# Side-chain chemistry at a nanobody interface with an Rrf2 family protein

The site considered here, on an Rrf2 family protein from Aureibacillus halotolerans, mixes aliphatic side chains with backbone polar groups and acidic residues. A binder must cover the nonpolar surface while compensating any polar group that it takes out of water.

Target sequence: MTTQRTEQIGPSKFRAAVHALAFLANRGTVVSSATLAAHIQSHATFLRRVMSALTQAGLVEAREGRDGGYLLKVPAHLITLADVHLALEPPHECEEHIGHLPSKACEQVVHDLDEQIIEVLKKTQVTVLDTLQMYTLEDLMTQG

Starting nanobody (VHH) sequence: EVQLVESGGGLVQAGGSLRLSCVASGITDSNRLLAWYRQPPGNERDWVATIRGERTAYADSVKGRFTVSRDNAKNTLYLQMNSLEPEDTATYYCWDFRNRIWGQGTLVTVSS

A model of the two together, with the target as the first chain:
């Protein structure tokens, strides 16, 4: 009898983030974490991690105190789904963003097959971002 | 490598105008989400304006006075600030949402 609807839509962090941002955009004011968690039917700990990522990316402001919560900092018509994806999955693998020296986690590829696998995975990520860039948060919210 | 360099800050009297620039080296995407923030002395950074292509958004405190724009040929983000008030005194930063990088900041001081 248990439904699987939320887990079948995609990565649960991405879905939760889009729902949270849409709710913030519709309210237009600071929304408590309790209200937000209730709306997206999410555990407080999971929501806090999602909202922390959105805050660090600059899409949301976290306000402290008794009347605190979250406020949308970037209007829905300027946020693409690619922005949300990148906020939750920042680029930090073997790219130059970690400096001029490769880290231990970015060890040299030792086999030709590994190079081919990495190339395919990079191409996949580019395609995902290209698709997600075509949609804004407002597009998903508006029934036009 | 993406780098953001702000310039154009300085001392200006209330009611005056100032234009800030942010050179966004390494950003070739004309539709990149970019923003201006400011940090008043002793306070946290506050959002000022955001731009993606021709779409813009502004904090309520600056609407009608500030205009954000971008010159793709020069890879430069601008913030035109008119009708400046002492409360606009801050270090102004540009921000690239994709790479999560800040510029070094440029100080604007508005005297009464």
């Amino acid at each position: 009898m248990t439904t699987q609807r939320t887990e079948q839509i995609g990565p649960s962090k991405f879905r939760a983030a889009v729902h949270a941002l849409a709710f913030l955009a519709n309210r237009g004011t600071v929304v408590s974490s309790a209200t937000l968690a209730a709306h997206i039917q999410s555990h407080a700990t999971f929501l806090r991690r999602v909202m922390s990522a959105l805050t660090q990316a600059g899409l949301v402001e976290a306000r402290e105190g008794r009347d605190g919560g979250y406020l949308l900092k970037v209007p829905a018509h300027l946020i693409t789904l690619a922005d949300v994806h990148l906020a939750l999955e920042p680029p930090h693998e073997c790219e130059e963003h970690i400096g001029h020296l490769p880290s231990k986690a970015c060890e040299q590829v030792v086999h030709d097959l590994d190079e081919q696998i990495i190339e395919v995975l990079k191409k996949t990520q580019v395609t995902v971002l290209d698709t997600l860039q075509m949609y804004t948060l407002e597009d998903l919210m508006t029934q036009g | 490598e993406v780098q953001l360099v702000e310039s154009g800050g300085g001392l200006v009297q209330a009611g005056g105008s100032l234009r800030l620039s942010c050179v966004a080296s390494g950003i070739t995407d004309s539709n990149r989400l970019l923003a201006w923030y400011r940090q008043p002395p002793g306070n946290e950074r506050d959002w000022v304006a955001t731009i993606r292509g021709e779409r813009t958004a502004y904090a309520d405190s600056v609407k009608g006075r500030f205009t954000v724009s971008r010159d793709n040929a020069k890879n430069t983000l601008y913030l035109q600030m008119n009708s400046l008030e002492p409360e606009d005194t801050a270090t102004y930063y540009c921000w690239d949402f994709r790479n999560r990088i800040w510029g070094q900041g440029t100080l604007v001081t508005v005297s009464s």

Residues are numbered sequentially along each chain, not by an antibody scheme. Every structure and binding outcome here is a computed prediction, not a measurement.

At the start, the binder's CDR2 lies against target P75, H77, L78, T80 and D83, while CDR3 covers target A57, G58, L59, V74 and L86. Each trial mutates the baseline, meaning the best design so far, and is compared with it.

## Across the CDR loops

Owing to D to Y at position 29, the complex is predicted to weaken. Binder D29, in CDR1, has no lasting contact with the target, and the variant cannot be placed reliably, so contacts do not explain the loss.

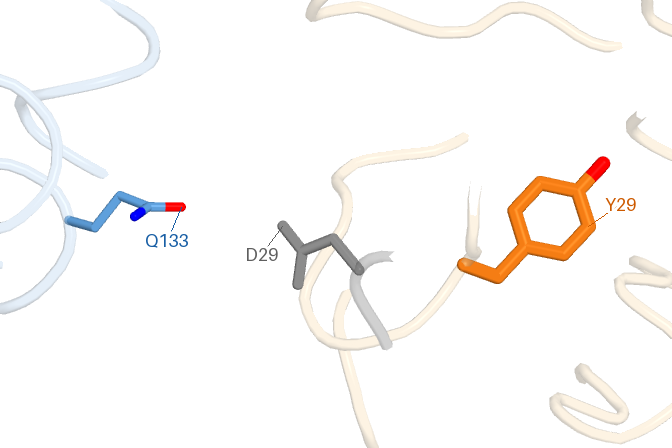
D to Y at position 29 near target Q133, overlaid on the baseline pose, with the old side chain gray, the new one orange and the target blue. In every panel, a dashed line is a polar contact in that particular model; the discussion ignores those that don't recur across predictions.

Given T to G at position 56, the model would expect essentially unaltered binding. This CDR2 threonine only grazes target H77 and L78, and glycine still grazes L78. Changes elsewhere may cancel out: binder R52 gains packing on target L78 and binder F97 on target A57, while binder T50 leaves L78 and binder R55 loses its hydrogen bond to the target H77 backbone. The baseline stands.

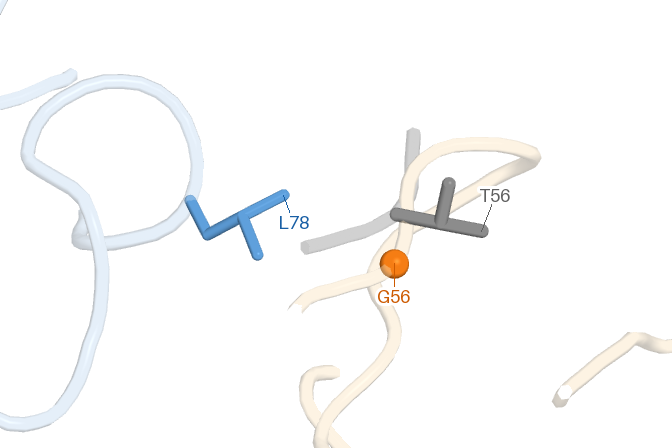
T to G at position 56, beside target L78.

With F to P at position 97, the binder's predicted hold on the target loosens. The CDR3 phenylalanine rests on target G58, L59 and V74, whereas the proline variant has no dependable placement. Proline probably cannot cover this patch as a flat aromatic ring does, and it may also distort the loop.

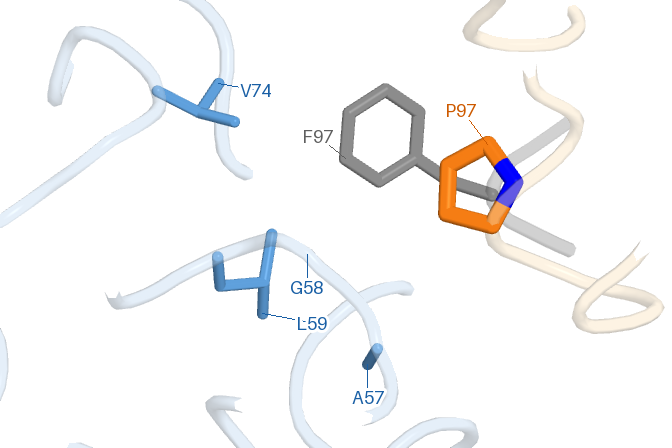
F to P at position 97, with target A57, G58, L59 and V74.

Owing to R to N at position 100, the modelled complex weakens. Binder R100, in CDR3, lies against target A57 and P90 and hydrogen-bonds to the backbone of target A87. The variant's geometry is uncertain, but asparagine is plausibly too short to span these partners.

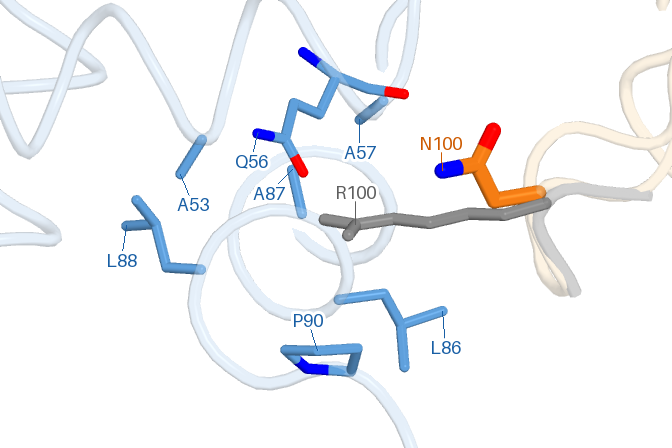
R to N at position 100, overlaid on the baseline pose, with target residues including A57, A87 and P90.

## CDR2 and CDR3 around target L78 and D83

Given R to D at position 55, F to Y at position 97, R to Q at position 98 and N to G at position 99, the model would expect greatly improved binding. All four mutations enter the baseline.

In CDR3, Y97 keeps the aromatic contact with target G58, L59 and V74, while Q98 preserves packing on target L86 and adds a hydrogen bond to target D83. Binder position 99 has no steady contact before or after. In CDR2, D55 gives up arginine's hydrogen bond to the target H77 backbone and only brushes L78. The new bond from Q98 may contribute, but this trial cannot apportion credit.

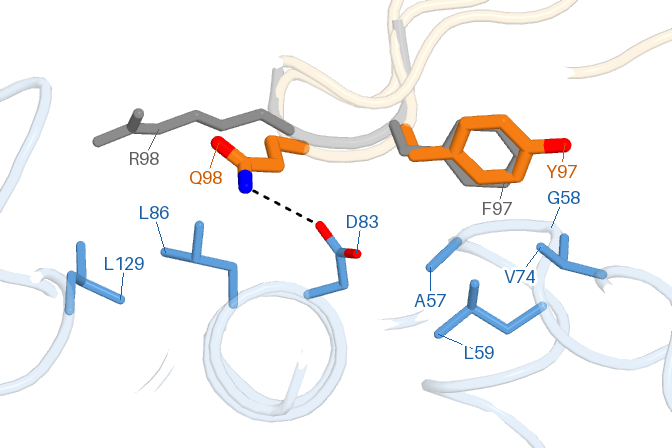
F to Y at position 97 and R to Q at position 98, with target residues including G58, L59, V74, D83 and L86.

With D to Y at position 55, the computed hold loosens sharply. Both residues merely skim target L78, although binder W95 loses its packing on target A57. The local contacts do not account for so large an effect, which may reflect the lost charge or a shift of the binder.

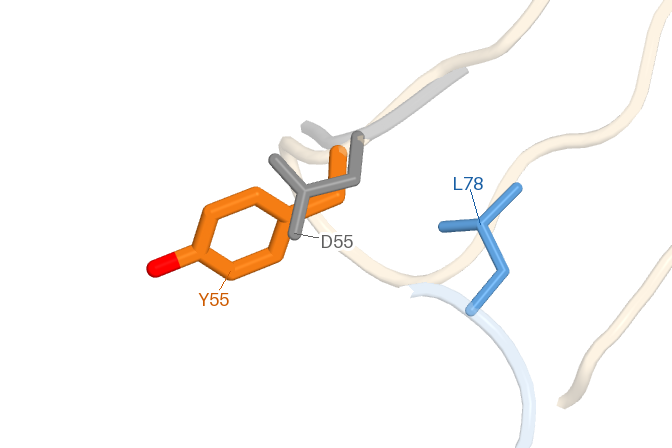
D to Y at position 55, beside target L78.

Owing to A to W at position 57, the complex is predicted to weaken greatly. The binder's A57, in CDR2, sets its methyl group against target P75, and the tryptophan variant finds no reliable arrangement. An indole is probably too large for the space.

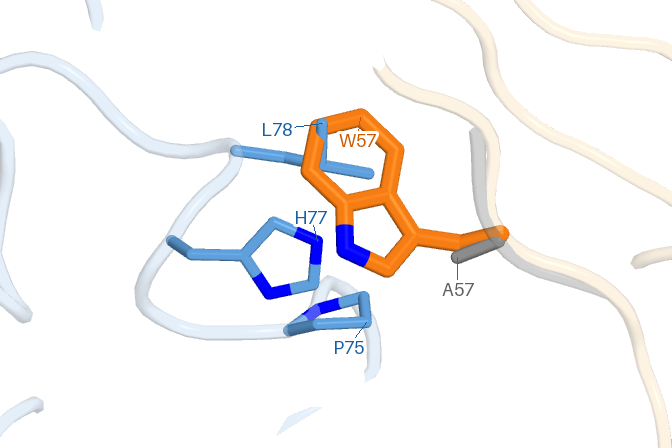
A to W at binder position 57, overlaid on the baseline pose, with target P75, H77 and L78.

## CDR1 and the edge of CDR2

Given L to A at position 33, the model would expect much diminished binding. This CDR1 leucine fits against target L78 and D83. Alanine leaves the binding geometry unresolved, presumably because a methyl group cannot fill the same volume.

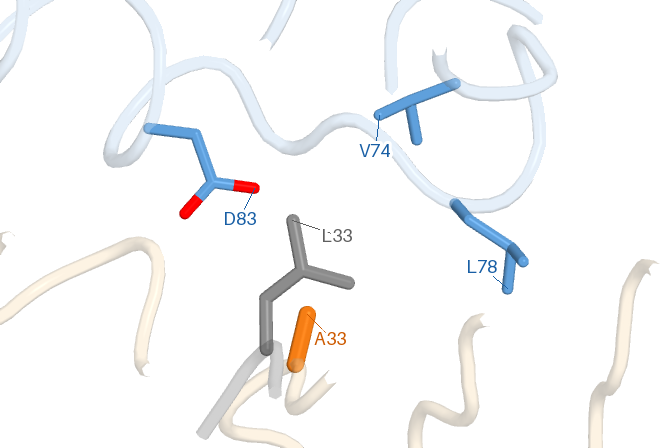
L to A at position 33, with target V74, L78 and D83.

With T to G at position 56, now on the revised baseline, the predicted hold tightens, and the mutation is kept. Threonine's marginal contacts with target H77 and L78 disappear, as does the packing of binder T50 on L78. No new contact explains the gain, though glycine may let CDR2 relax. The same mutation is neutral in the starting design, so its value appears to depend on the surrounding sequence.

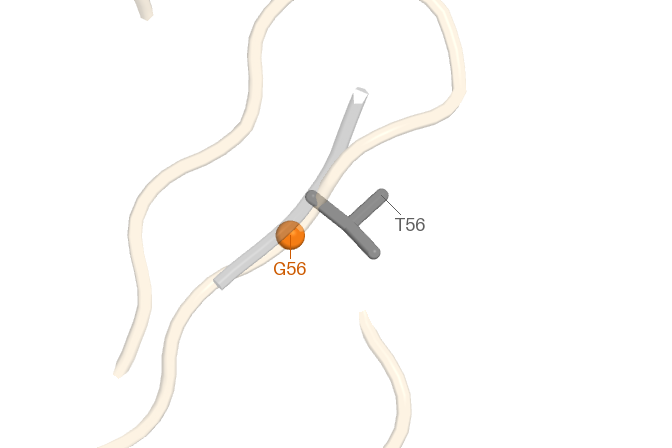
T to G at position 56, with no target residue close enough to be drawn.

Owing to L to N at position 33, the modelled complex weakens markedly. Asparagine replaces leucine's packing with hydrogen bonds to the target L78 backbone and to D83. In addition, the backbone of binder N31 bonds to target Q133, and binder T50 regains target L78. These gains apparently fail to repay the lost nonpolar contact and the cost of removing an amide from water.

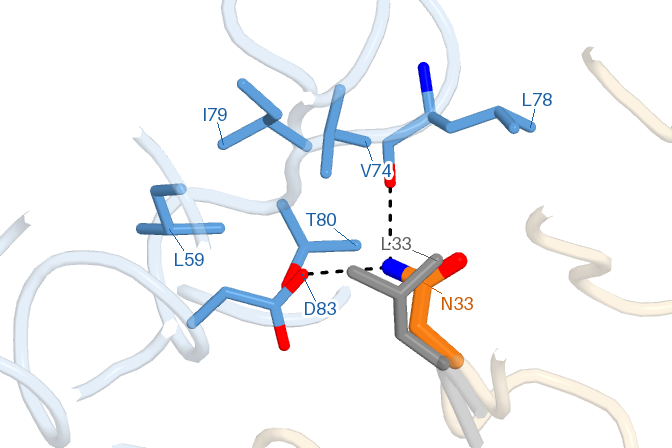
L to N at position 33, with target residues including L78, T80 and D83.

Given L to I at position 33, the model would expect far poorer binding. Leucine's fit against target L78 and D83 gives way to an uncertain placement. Isoleucine is equally large and similarly nonpolar but branches closer to the backbone, which suggests that shape matters here as well as hydrophobicity.

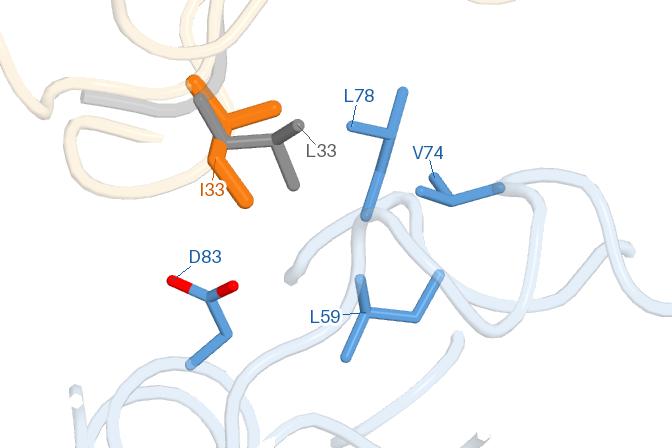
L to I at position 33, with target L59, V74, L78 and D83.

With L to A at position 33, this time alongside binder G56, the predicted hold again loosens greatly. The side chain that meets target L78 and D83 is cut short, and no trustworthy arrangement emerges. Any freedom gained in CDR2 does not seem to compensate.

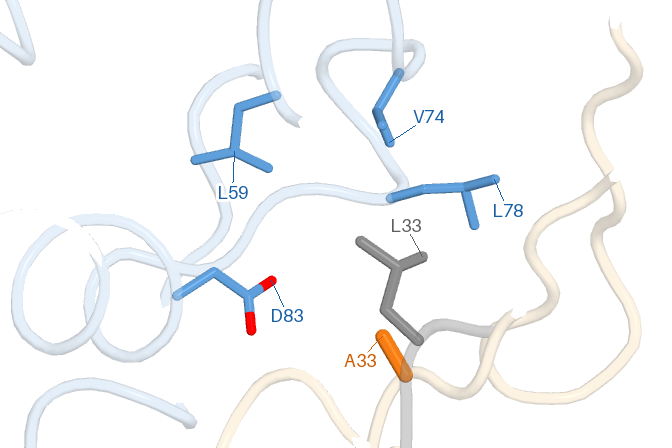
L to A at position 33 in the binder carrying G56, with target L59, V74, L78 and D83.

## The aromatic contact and the CDR1 periphery

Owing to Y to F at position 97, the complex is expected to weaken. Either ring covers target G58, L59 and V74, but the surroundings change. Binder L33 and Q98 lose their contacts with target D83, and binder R52 loses packing on target L78 as binder T50 gains it. This reversal isolates a benefit of the tyrosine hydroxyl in this baseline, perhaps through how the binder sits, since no hydrogen bond from it to the target appears.

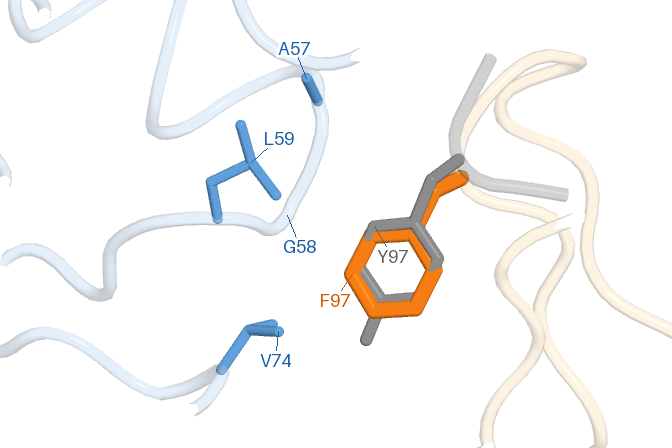
Y to F at position 97, with target A57, G58, L59 and V74.

Given D to S at position 29, the model would expect about the same binding, and the baseline keeps aspartate. Only a glancing contact with target Q133 is lost. The charge therefore seems dispensable, and the earlier penalty for tyrosine may have more to do with bulk.

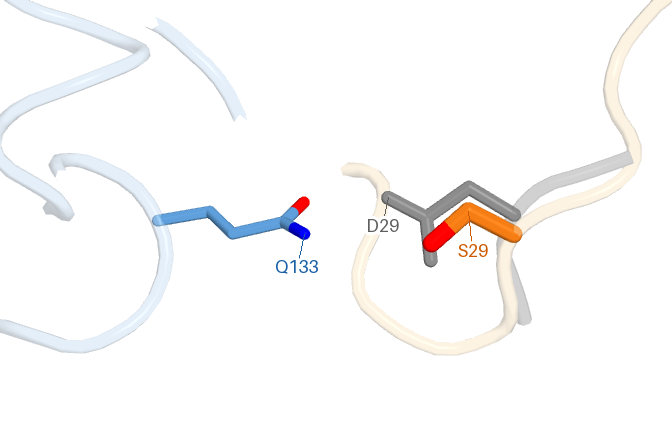
D to S at position 29, near target Q133.

## The surfaces facing target V74 to L86

With A to G at position 57, the modelled hold tightens, and this variant becomes the baseline. Alanine's packing on target P75 fades to light contact with P75 and L78. Meanwhile, binder framework residue W47 settles onto target V74 and P75, and binder T50 reaches V74. Removing the methyl may allow a closer approach, consistent with the poor result for tryptophan. The gain comes even though binder R52 loses packing on target L78 and binder Q98 loses its hydrogen bond to target D83.

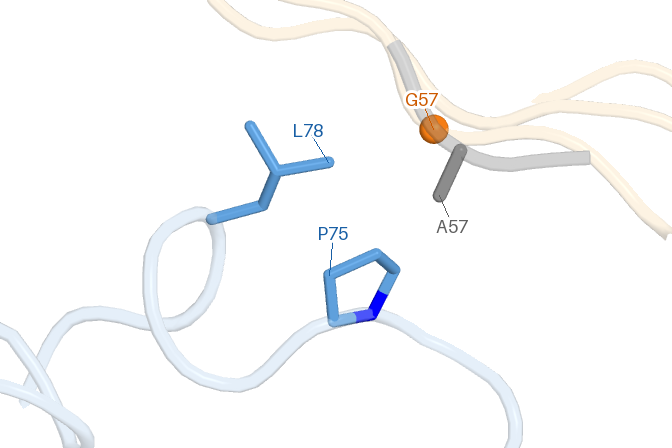
A to G at binder position 57, with target P75 and L78.

Owing to L to T at position 33, D to Q at position 55, W to I at position 95 and Q to M at position 98, the predicted complex weakens severely. In the baseline, binder L33 meets target L78 and D83, and binder D55 now hydrogen-bonds to target H77 and rests on L78. Binder W95 lies against target A57 and bonds to its backbone, while binder Q98 touches target L86. The variant cannot be positioned with confidence. Earlier trials make the loss of leucine a likely contributor, but no single mutation is isolated.

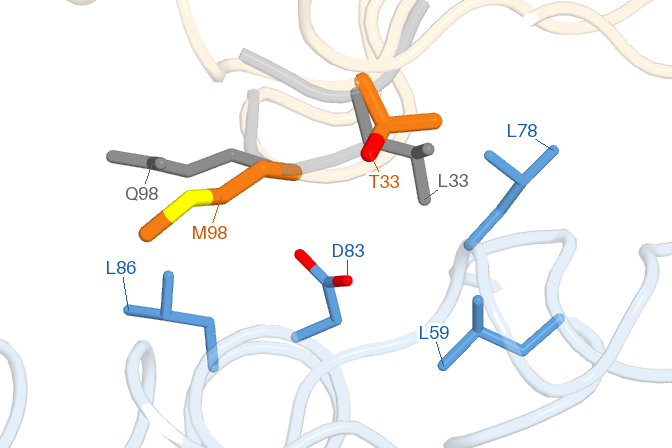
Q to M at position 98 and L to T at position 33, overlaid on the baseline pose, with target L59, L78, D83 and L86.

Given R to M at position 52, the model would expect greatly diminished binding. This CDR2 arginine forms a salt bridge with target D83, hydrogen-bonds to the target L78 backbone and lies along T80. The methionine variant has no well-defined placement. It keeps a long, flexible side chain but lacks the charge and hydrogen-bond donors, which probably explains the loss.

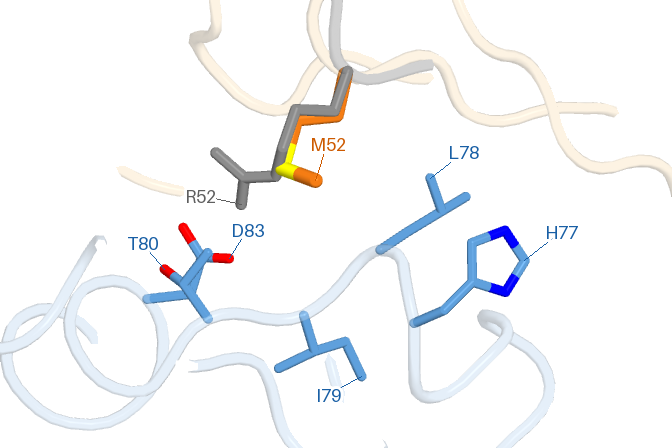
R to M at position 52, overlaid on the baseline pose, with target residues including L78, T80 and D83.

## The interface as a whole

The best design carries R to D at position 55, T to G at 56, A to G at 57, F to Y at 97, R to Q at 98 and N to G at 99. Its interface is modelled with confidence, and it is predicted to bind far better than the starting nanobody.

Final sequence: EVQLVESGGGLVQAGGSLRLSCVASGITDSNRLLAWYRQPPGNERDWVATIRGEDGGYADSVKGRFTVSRDNAKNTLYLQMNSLEPEDTATYYCWDYQGRIWGQGTLVTVSS

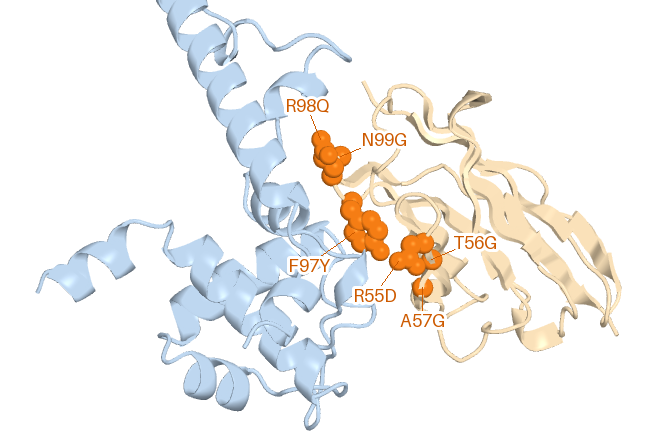
The final complex, with the target pale blue, the binder pale orange and the side chains that differ from the start as orange spheres.

The predictions favor a binder that meets target L78 and D83 with both shape and charge, through leucine at position 33 and arginine at 52. They favor an aromatic ring at 97, preferably tyrosine, over target G58, L59 and V74, and a long hydrogen-bond donor such as arginine at 100 to reach the target A87 backbone. Binder W47, T50, W95 and Q98 complete the modelled surface, although none is tested alone.

In CDR2, the predictions prefer aspartate to tyrosine at 55 and, in the context of the other retained mutations, glycine at 56 and 57. They disfavor bulky aromatics at binder positions 29, 55 and 57, proline at 97, a short amide at 100, methionine at 52 and every replacement tried for L33, even one that adds hydrogen bonds.